# Changing a nanobody against p53 and DNA damage-regulated protein 1

The target is p53 and DNA damage-regulated protein 1, from Neoptera.

Target sequence: MDNQDNTLKYLISVEKLAQEILSDKQEIILLDKRRNENREALRNLTKSSESKCWLTVGSVVIKHDIATAKSLLEADQKQLNIDINQLRSELKVKVNNLRDLEMQPPVPGLMLVPLTHMENEGLTNAGLFN

Starting nanobody, numbered sequentially along the chain: EVQLVESGGGLVQTGDSLRLSCAASGSFLRIYYMAWFRQAPGKQRELVARVGLVRNPEYADFAKVRFTISRDTAKQTVYLQMSSLRPEDTAVYYCAVRGAGTDYWGQGTQVTVSS

A model of the two together, with the target as the first chain:
Amino acid sequence: MDNQDNTLKYLISVEKLAQEILSDKQEIILLDKRRNENREALRNLTKSSESKCWLTVGSVVIKHDIATAKSLLEADQKQLNIDINQLRSELKVKVNNLRDLEMQPPVPGLMLVPLTHMENEGLTNAGLFN
Amino acid sequence: EVQLVESGGGLVQTGDSLRLSCAASGSFLRIYYMAWFRQAPGKQRELVARVGLVRNPEYADFAKVRFTISRDTAKQTVYLQMSSLRPEDTAVYYCAVRGAGTDYWGQGTQVTVSS
Repeated sequence: MDNQDNTLKYLISVEKLAQEILSDKQEIILLDKRRNENREALRNLTKSSESKCWLTVGSVVIKHDIATAKSLLEADQKQLNIDINQLRSELKVKVNNLRDLEMQPPVPGLMLVPLTHMENEGLTNAGLFN
Repeated sequence: EVQLVESGGGLVQTGDSLRLSCAASGSFLRIYYMAWFRQAPGKQRELVARVGLVRNPEYADFAKVRFTISRDTAKQTVYLQMSSLRPEDTAVYYCAVRGAGTDYWGQGTQVTVSS
């Protein structure tokens, strides 16, 4: 009973950390996609001979001069690099923590045999997970 | 320039609920995360909760059970649902937004919880 509760708490902890890791990985993918898009936009602005370009500000598309657009994109790239590096560092810690959790044994004294095995033994051996 | 408009603060009694709102407007390419901080008199400003693009929200230990952060991406608005309020939750609550190149802060909304 208490041993079954501890095993359940362990499994819930593993699943929660795994879900955090998956959502963190997805966040990095989205930020990296934006970083690549900004890189392409900057390349195109460098090639342009025009003095103005169209840039979305909130929900409104506004014509900007090229220098302003480049400055905004460069600031965005700097912030994206910082955020991605921070997330990767946090993710590394979470991955190590999950690995450590998965290497820990279940709570001693909580061991369950499959139901087919229980019919062979008549009762429950004190169920133990290993 | 980014403006943050906070609302929903006020005077409530112990056990009550409040929902704070913060709408971001102005000239910015992108908002990467939105967050709530709080500062009680004589104390340092502390994180309450934050939410990114898709990662699970992060909460301070004191907020994990009683508070819920959420984000409406269409409105560029972040919410903080506070339940089972206690006198120690009395503070100025600040909205914060990470935009390109810098963070932006609201002016704060007072939450006062009487016993």

All structures and binding outcomes here are computed predictions, and none comes from an experiment.

## Mutant 1: N56S

Q: Compared with the starting design, our first incumbent, does N56S improve predicted binding?

A: No, predicted binding declines sharply. Binder N56, in CDR2, forms a backbone hydrogen bond with target S23, and the serine mutant cannot be placed reliably on the target. Serine can make backbone bonds too, so this contact alone does not explain the decline.

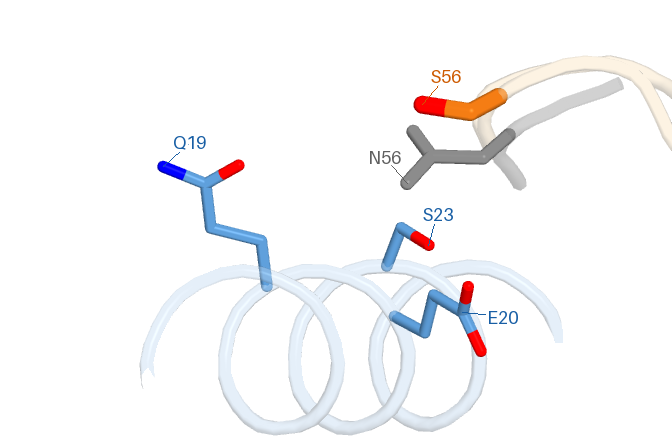
N56S overlaid on the incumbent's pose, with the old side chain gray, the new one orange, and target Q19, E20 and S23 blue. Here and below, any dashes link polar atoms that lie close in one sampled model; the discussion ignores those that don't recur across predictions.

## Mutant 2: G101K

Q: In the model, does G101K tighten or loosen the complex?

A: It loosens the modelled complex. Binder G101, in CDR3, only grazes target A75 and Q79, and with lysine there the binding arrangement becomes uncertain. The loop may need glycine's small size or flexibility.

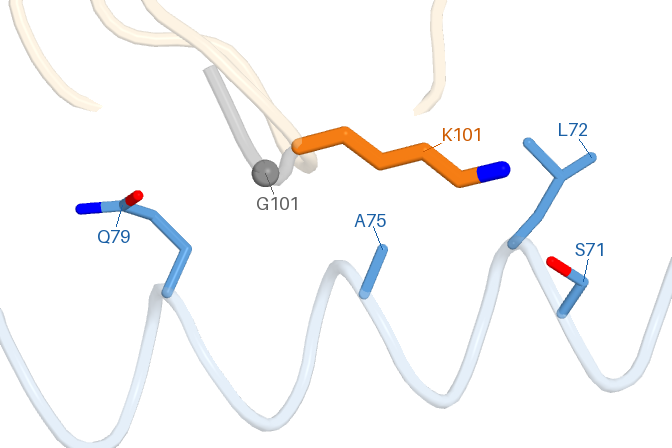
G101K overlaid on the incumbent's pose, near target S71, L72, A75 and Q79.

## Mutant 3: S27D

Q: What happens to predicted affinity when S27D enters the binder?

A: Predicted affinity falls steeply. Binder S27, in CDR1, has no lasting contact with the target, yet the mutant finds no convincing fit. No lost contact accounts for this, though the added negative charge might disturb the loop.

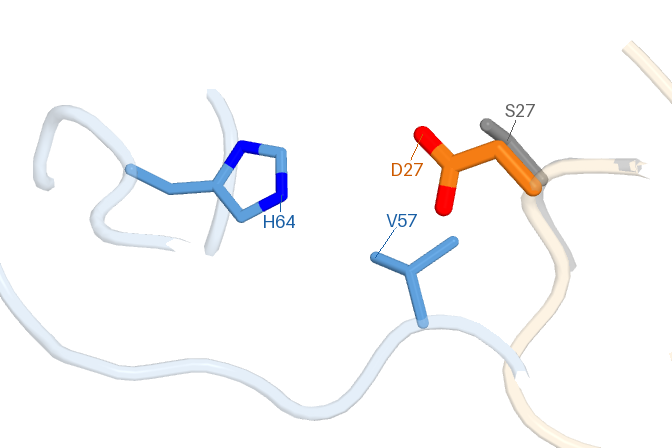
S27D overlaid on the incumbent's pose, with target V57 and H64.

## Mutant 4: E58K

Q: If the binder carried E58K, would its predicted binding get stronger?

A: No, it is predicted to weaken greatly. Binder E58, in CDR2, lies near the similarly charged target E90, so lysine might seem to turn repulsion into attraction. Yet no dependable complex emerges. That pair of charges is a poor guide to the result.

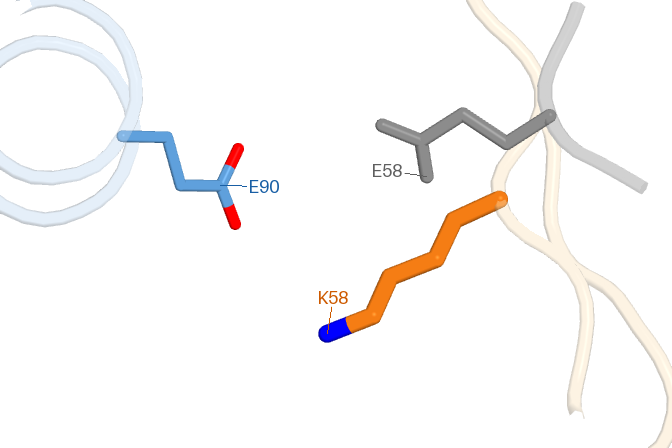
E58K beside target E90.

## Mutant 5: R98K

Q: Does R98K improve on the incumbent's predicted binding?

A: No, predicted binding declines. Binder R98, in CDR3, rests against target Q79 and forms a salt bridge with target D83. Lysine keeps the charge, but the mutant's placement is uncertain, suggesting that arginine's reach or its flat, hydrogen-bonding tip also matters.

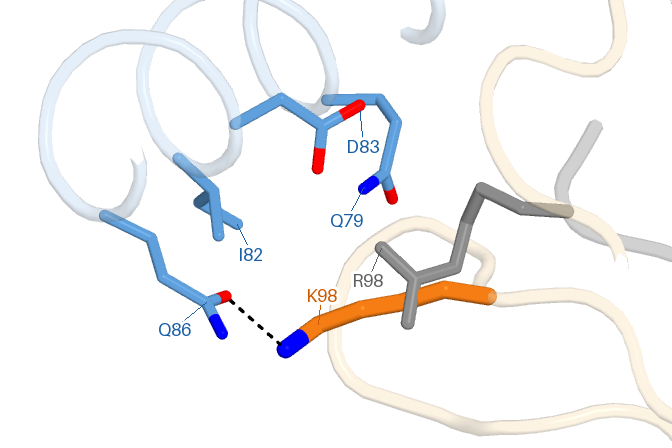
R98K with target Q79, I82, D83 and Q86.

## Mutant 6: R30P

Q: Does R30P tighten or loosen the modelled complex?

A: It tightens the modelled complex greatly. Binder R30, in CDR1, presses against target R34, bringing positive charges together. P30 instead makes a backbone hydrogen bond with that arginine. Its neighbors gain contacts too: binder F28 meets target H64, and binder L29 meets target L73 and D76.

Removing the repulsion probably helps, and proline's restricted backbone may hold CDR1 in a shape that suits this surface. This mutant cannot separate those effects. R30P is carried forward in the new incumbent.

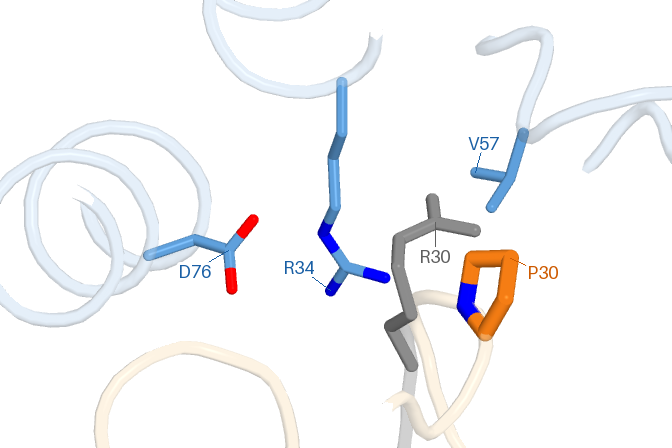
R30P with target R34, V57 and D76.

## Mutant 7: R55Y

Q: What does introducing R55Y do to predicted affinity?

A: Predicted affinity falls sharply. Binder R55, in CDR2, forms salt bridges with target D24 and E90, makes a backbone hydrogen bond with E27, and lies against L87. The tyrosine mutant has no clear placement, plausibly because a neutral ring cannot pair with those acidic residues as arginine does.

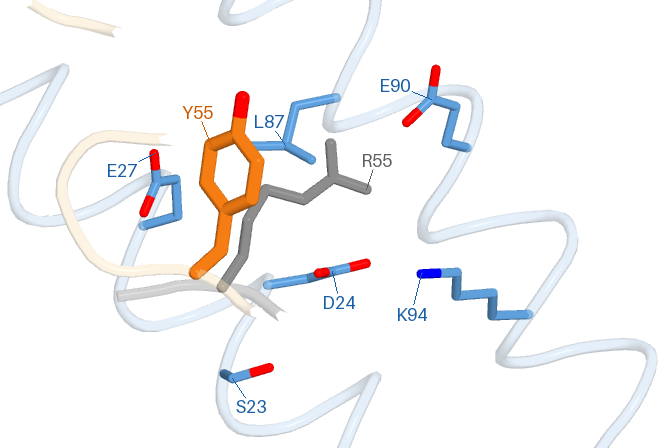
R55Y overlaid on the incumbent's pose, among target D24, E27, L87, E90 and K94.

## Mutant 8: A100K

Q: Would a binder carrying A100K be expected to bind more strongly?

A: No, it is expected to bind far more weakly. Binder A100, in CDR3, lightly brushes target L72, A75 and D76. Lysine could in principle pair with that aspartate, but the mutant yields no reliable complex. There may be too little room for a long side chain.

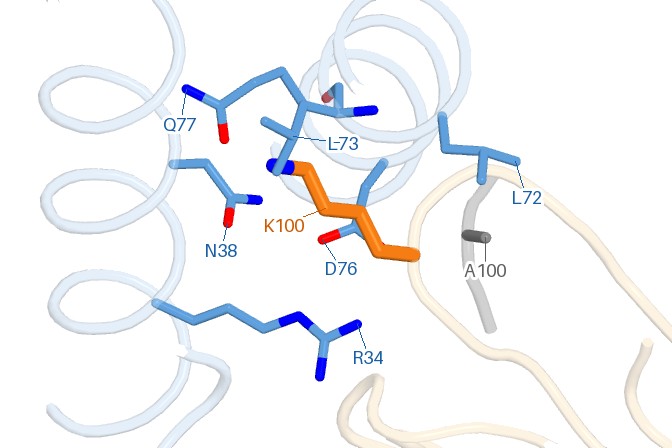
A100K overlaid on the incumbent's pose, with target R34, L72, L73 and D76.

## Mutant 9: R98N

Q: Set against the incumbent, does R98N improve predicted binding?

A: No, predicted binding declines steeply. Binder R98 still contacts target Q79 and bridges to target D83, whereas the asparagine mutant has no well-defined fit. Asparagine gives up both length and charge. Together with R98K, this suggests that the site prefers arginine itself.

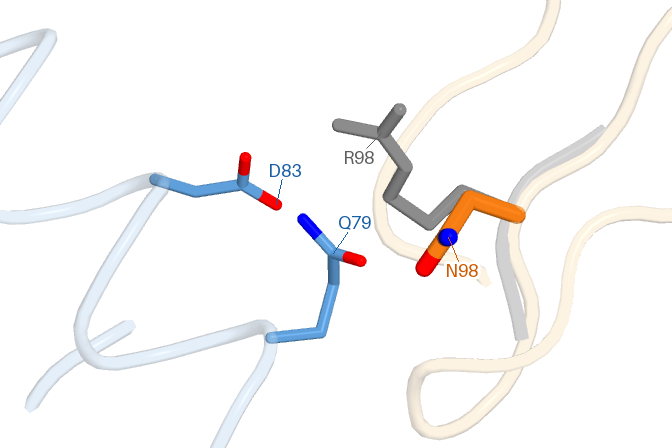
R98N overlaid on the incumbent's pose, beside target Q79 and D83.

## Mutant 10: R55Q

Q: In the model, is the complex tighter or looser with R55Q?

A: The modelled complex is much looser. Glutamine is polar and flexible, but it cannot replace the salt bridges from binder R55 to target D24 and E90, and the mutant's position is left unresolved. Polarity alone appears insufficient here.

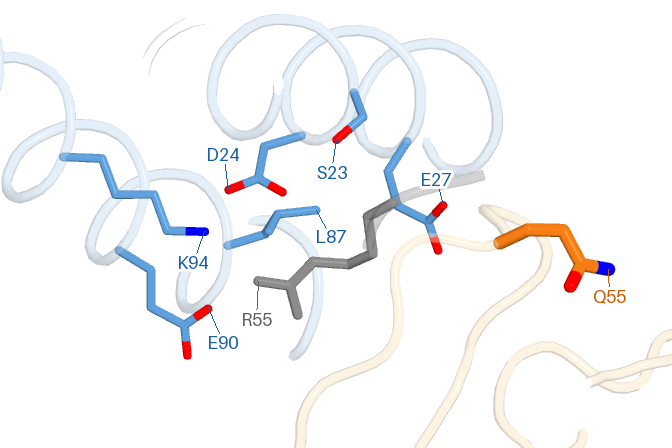
R55Q overlaid on the incumbent's pose, with target D24, E27, L87 and E90.

## Mutant 11: F28Y

Q: How does predicted affinity respond to F28Y?

A: Predicted affinity falls. Binder F28, in CDR1, nestles among target L55, H64, A69 and L72. Y28 contacts target I62 instead, and binder L29 loses its contact with target L73. The added hydroxyl probably suits this largely nonpolar patch poorly, displacing the ring and its neighbor.

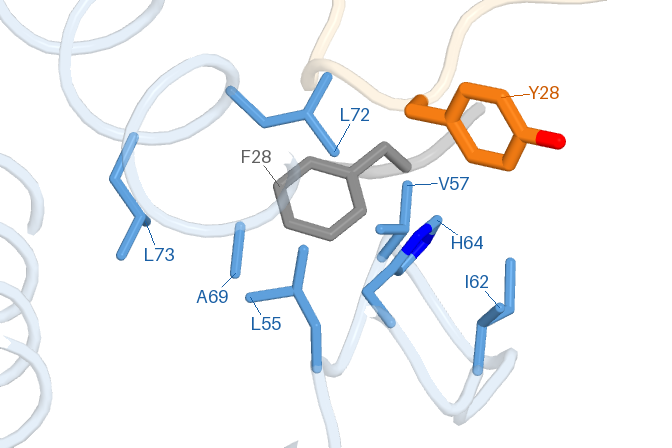
F28Y among target L55, I62, H64, A69, L72 and L73.

## Mutant 12: N56S

Q: If the incumbent, now bearing R30P, also carried N56S, would predicted binding get stronger?

A: Yes, it is predicted to get stronger. In this incumbent, binder N56 only skims target E20 and S23, and S56 does the same, so the contacts leave the gain unexplained.

The same change is strongly unfavorable in the starting design, where N56 has a backbone hydrogen bond with target S23. Perhaps R30P reseats the binder enough to favor a smaller residue here. A change's value can depend on the rest of the sequence. R30P/N56S becomes the incumbent.

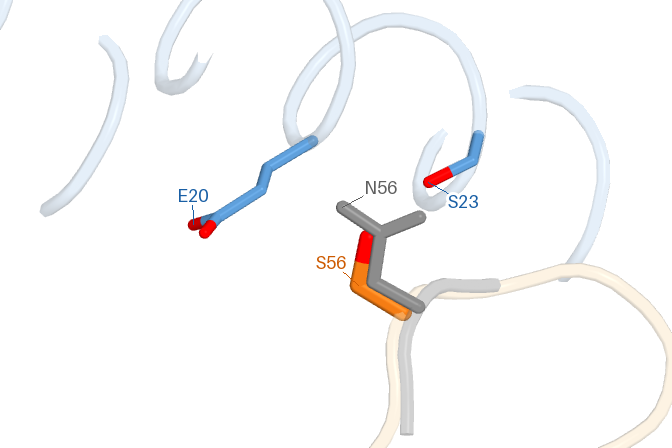
N56S beside target E20 and S23.

## Mutant 13: Y32S

Q: Relative to this incumbent, does Y32S improve predicted binding?

A: No, predicted binding declines greatly. Binder Y32, in CDR1, lies against target L31, R34, L80 and D83, and hydrogen-bonds to that aspartate. The serine mutant cannot be positioned with confidence. Serine keeps a hydroxyl, but likely lacks the bulk to cover the leucines and the reach to keep the bond.

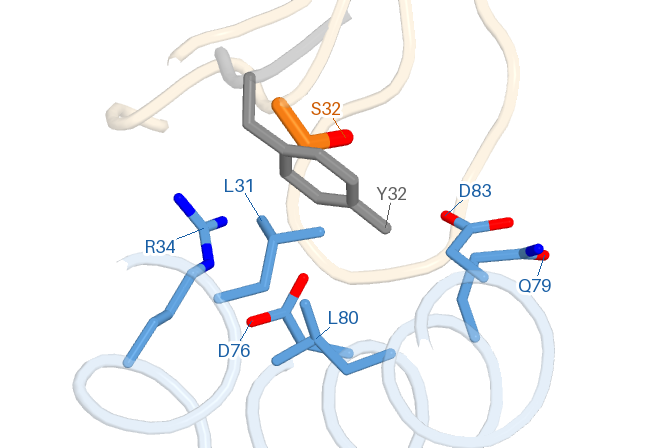
Y32S overlaid on the incumbent's pose, among target L31, R34, L80 and D83.

## Mutant 14: S56A

Q: Does S56A tighten or loosen the computed complex?

A: It loosens the computed complex greatly. Binder S56 has only glancing contact with target E20 and S23, yet removing its hydroxyl leaves no trustworthy fit. Such light contacts do not explain so large a loss. The hydroxyl may support the loop's shape or its interaction with water.

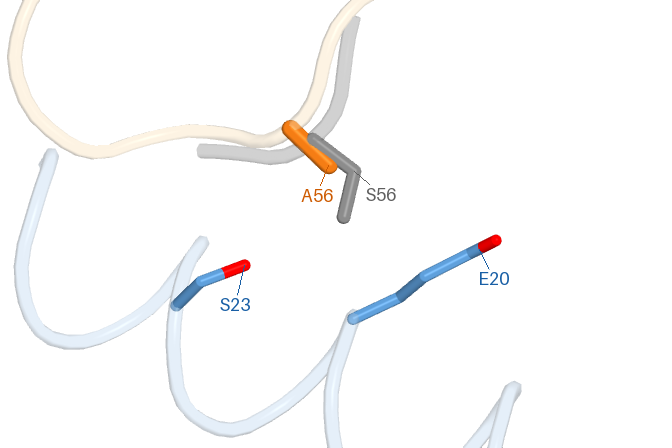
S56A overlaid on the incumbent's pose, near target E20 and S23.

## Mutant 15: S56K

Q: What happens to predicted affinity with S56K?

A: Predicted affinity falls. Like serine, binder K56 grazes target E20 and S23, and it also brushes Q19, but it forms no salt bridge.

Farther away, binder F28 loses target A69 while binder L29 gains target L72. Binder P30 trades its backbone hydrogen bond with target R34 for simple packing, and the hydrogen bond from binder Y32 moves from target D83 to D76. A change in CDR2 thus seems to shift how CDR1 sits, which may account for the loss.

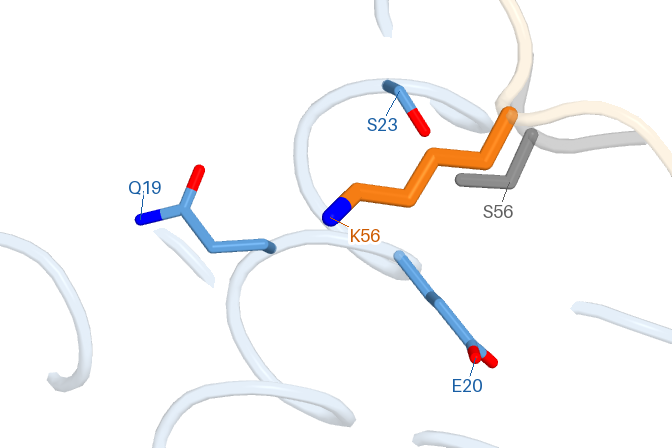
S56K with target Q19, E20 and S23.

## Mutant 16: R55D

Q: With R55D, would the binder be expected to hold the target more strongly?

A: No, its predicted hold is far weaker. Binder R55 pairs with target D24 and E90, and the aspartate mutant has no credible placement. A negative charge might attract nearby target K94, but repulsion from D24, E27 and E90 probably outweighs that. As with tyrosine and glutamine, arginine's salt bridges cannot be kept.

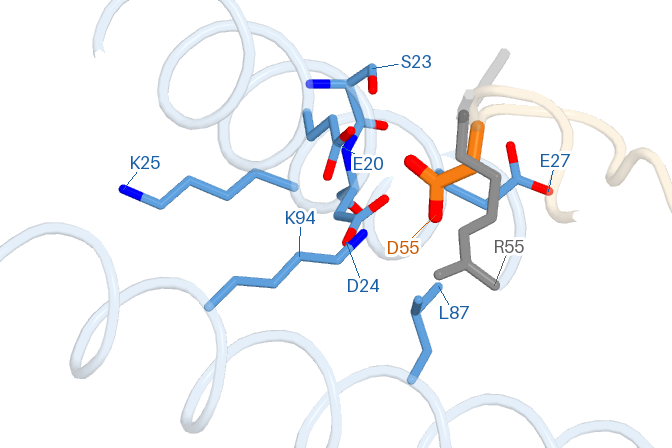
R55D overlaid on the incumbent's pose, with target D24, E27, L87 and K94.

## R30P/N56S and what the target wants

The best design overall is R30P/N56S. It is predicted to bind far better than the start, with moderate confidence in its modelled interface.

Final sequence: EVQLVESGGGLVQTGDSLRLSCAASGSFLPIYYMAWFRQAPGKQRELVARVGLVRSPEYADFAKVRFTISRDTAKQTVYLQMSSLRPEDTAVYYCAVRGAGTDYWGQGTQVTVSS

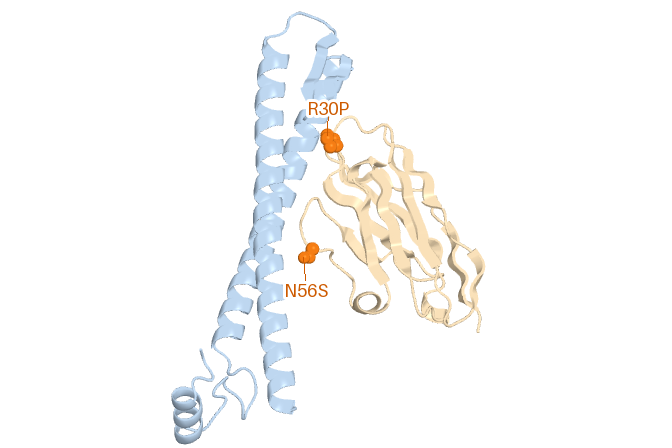
The whole final complex, with the target pale blue, the binder pale orange, and the R30P/N56S side chains as orange spheres.

In CDR1, the predictions favor nonpolar side chains at binder F28 and L29, against the patch around target L55, V57, L72 and L73. They favor proline over arginine at binder position 30, beside target R34, and tyrosine at 32 to span target L31, L80 and D83.

In CDR2, binder L53 and V54 cover target L30 and make backbone hydrogen bonds with target E27, although no mutant tests them. The predictions favor arginine at binder position 55, facing target D24 and E90, and again at 98 in CDR3, facing target D83. Serine is preferred at binder position 56, but only with P30 present.

The predictions argue against replacing either of those arginines, adding a hydroxyl to binder F28, shrinking Y32 to serine, or placing aspartate at 27 or alanine at 56. They also disfavor lysine at binder positions 56, 58, 100 and 101: although this target surface is rich in acidic residues, extra positive charge is not enough to improve modelled binding.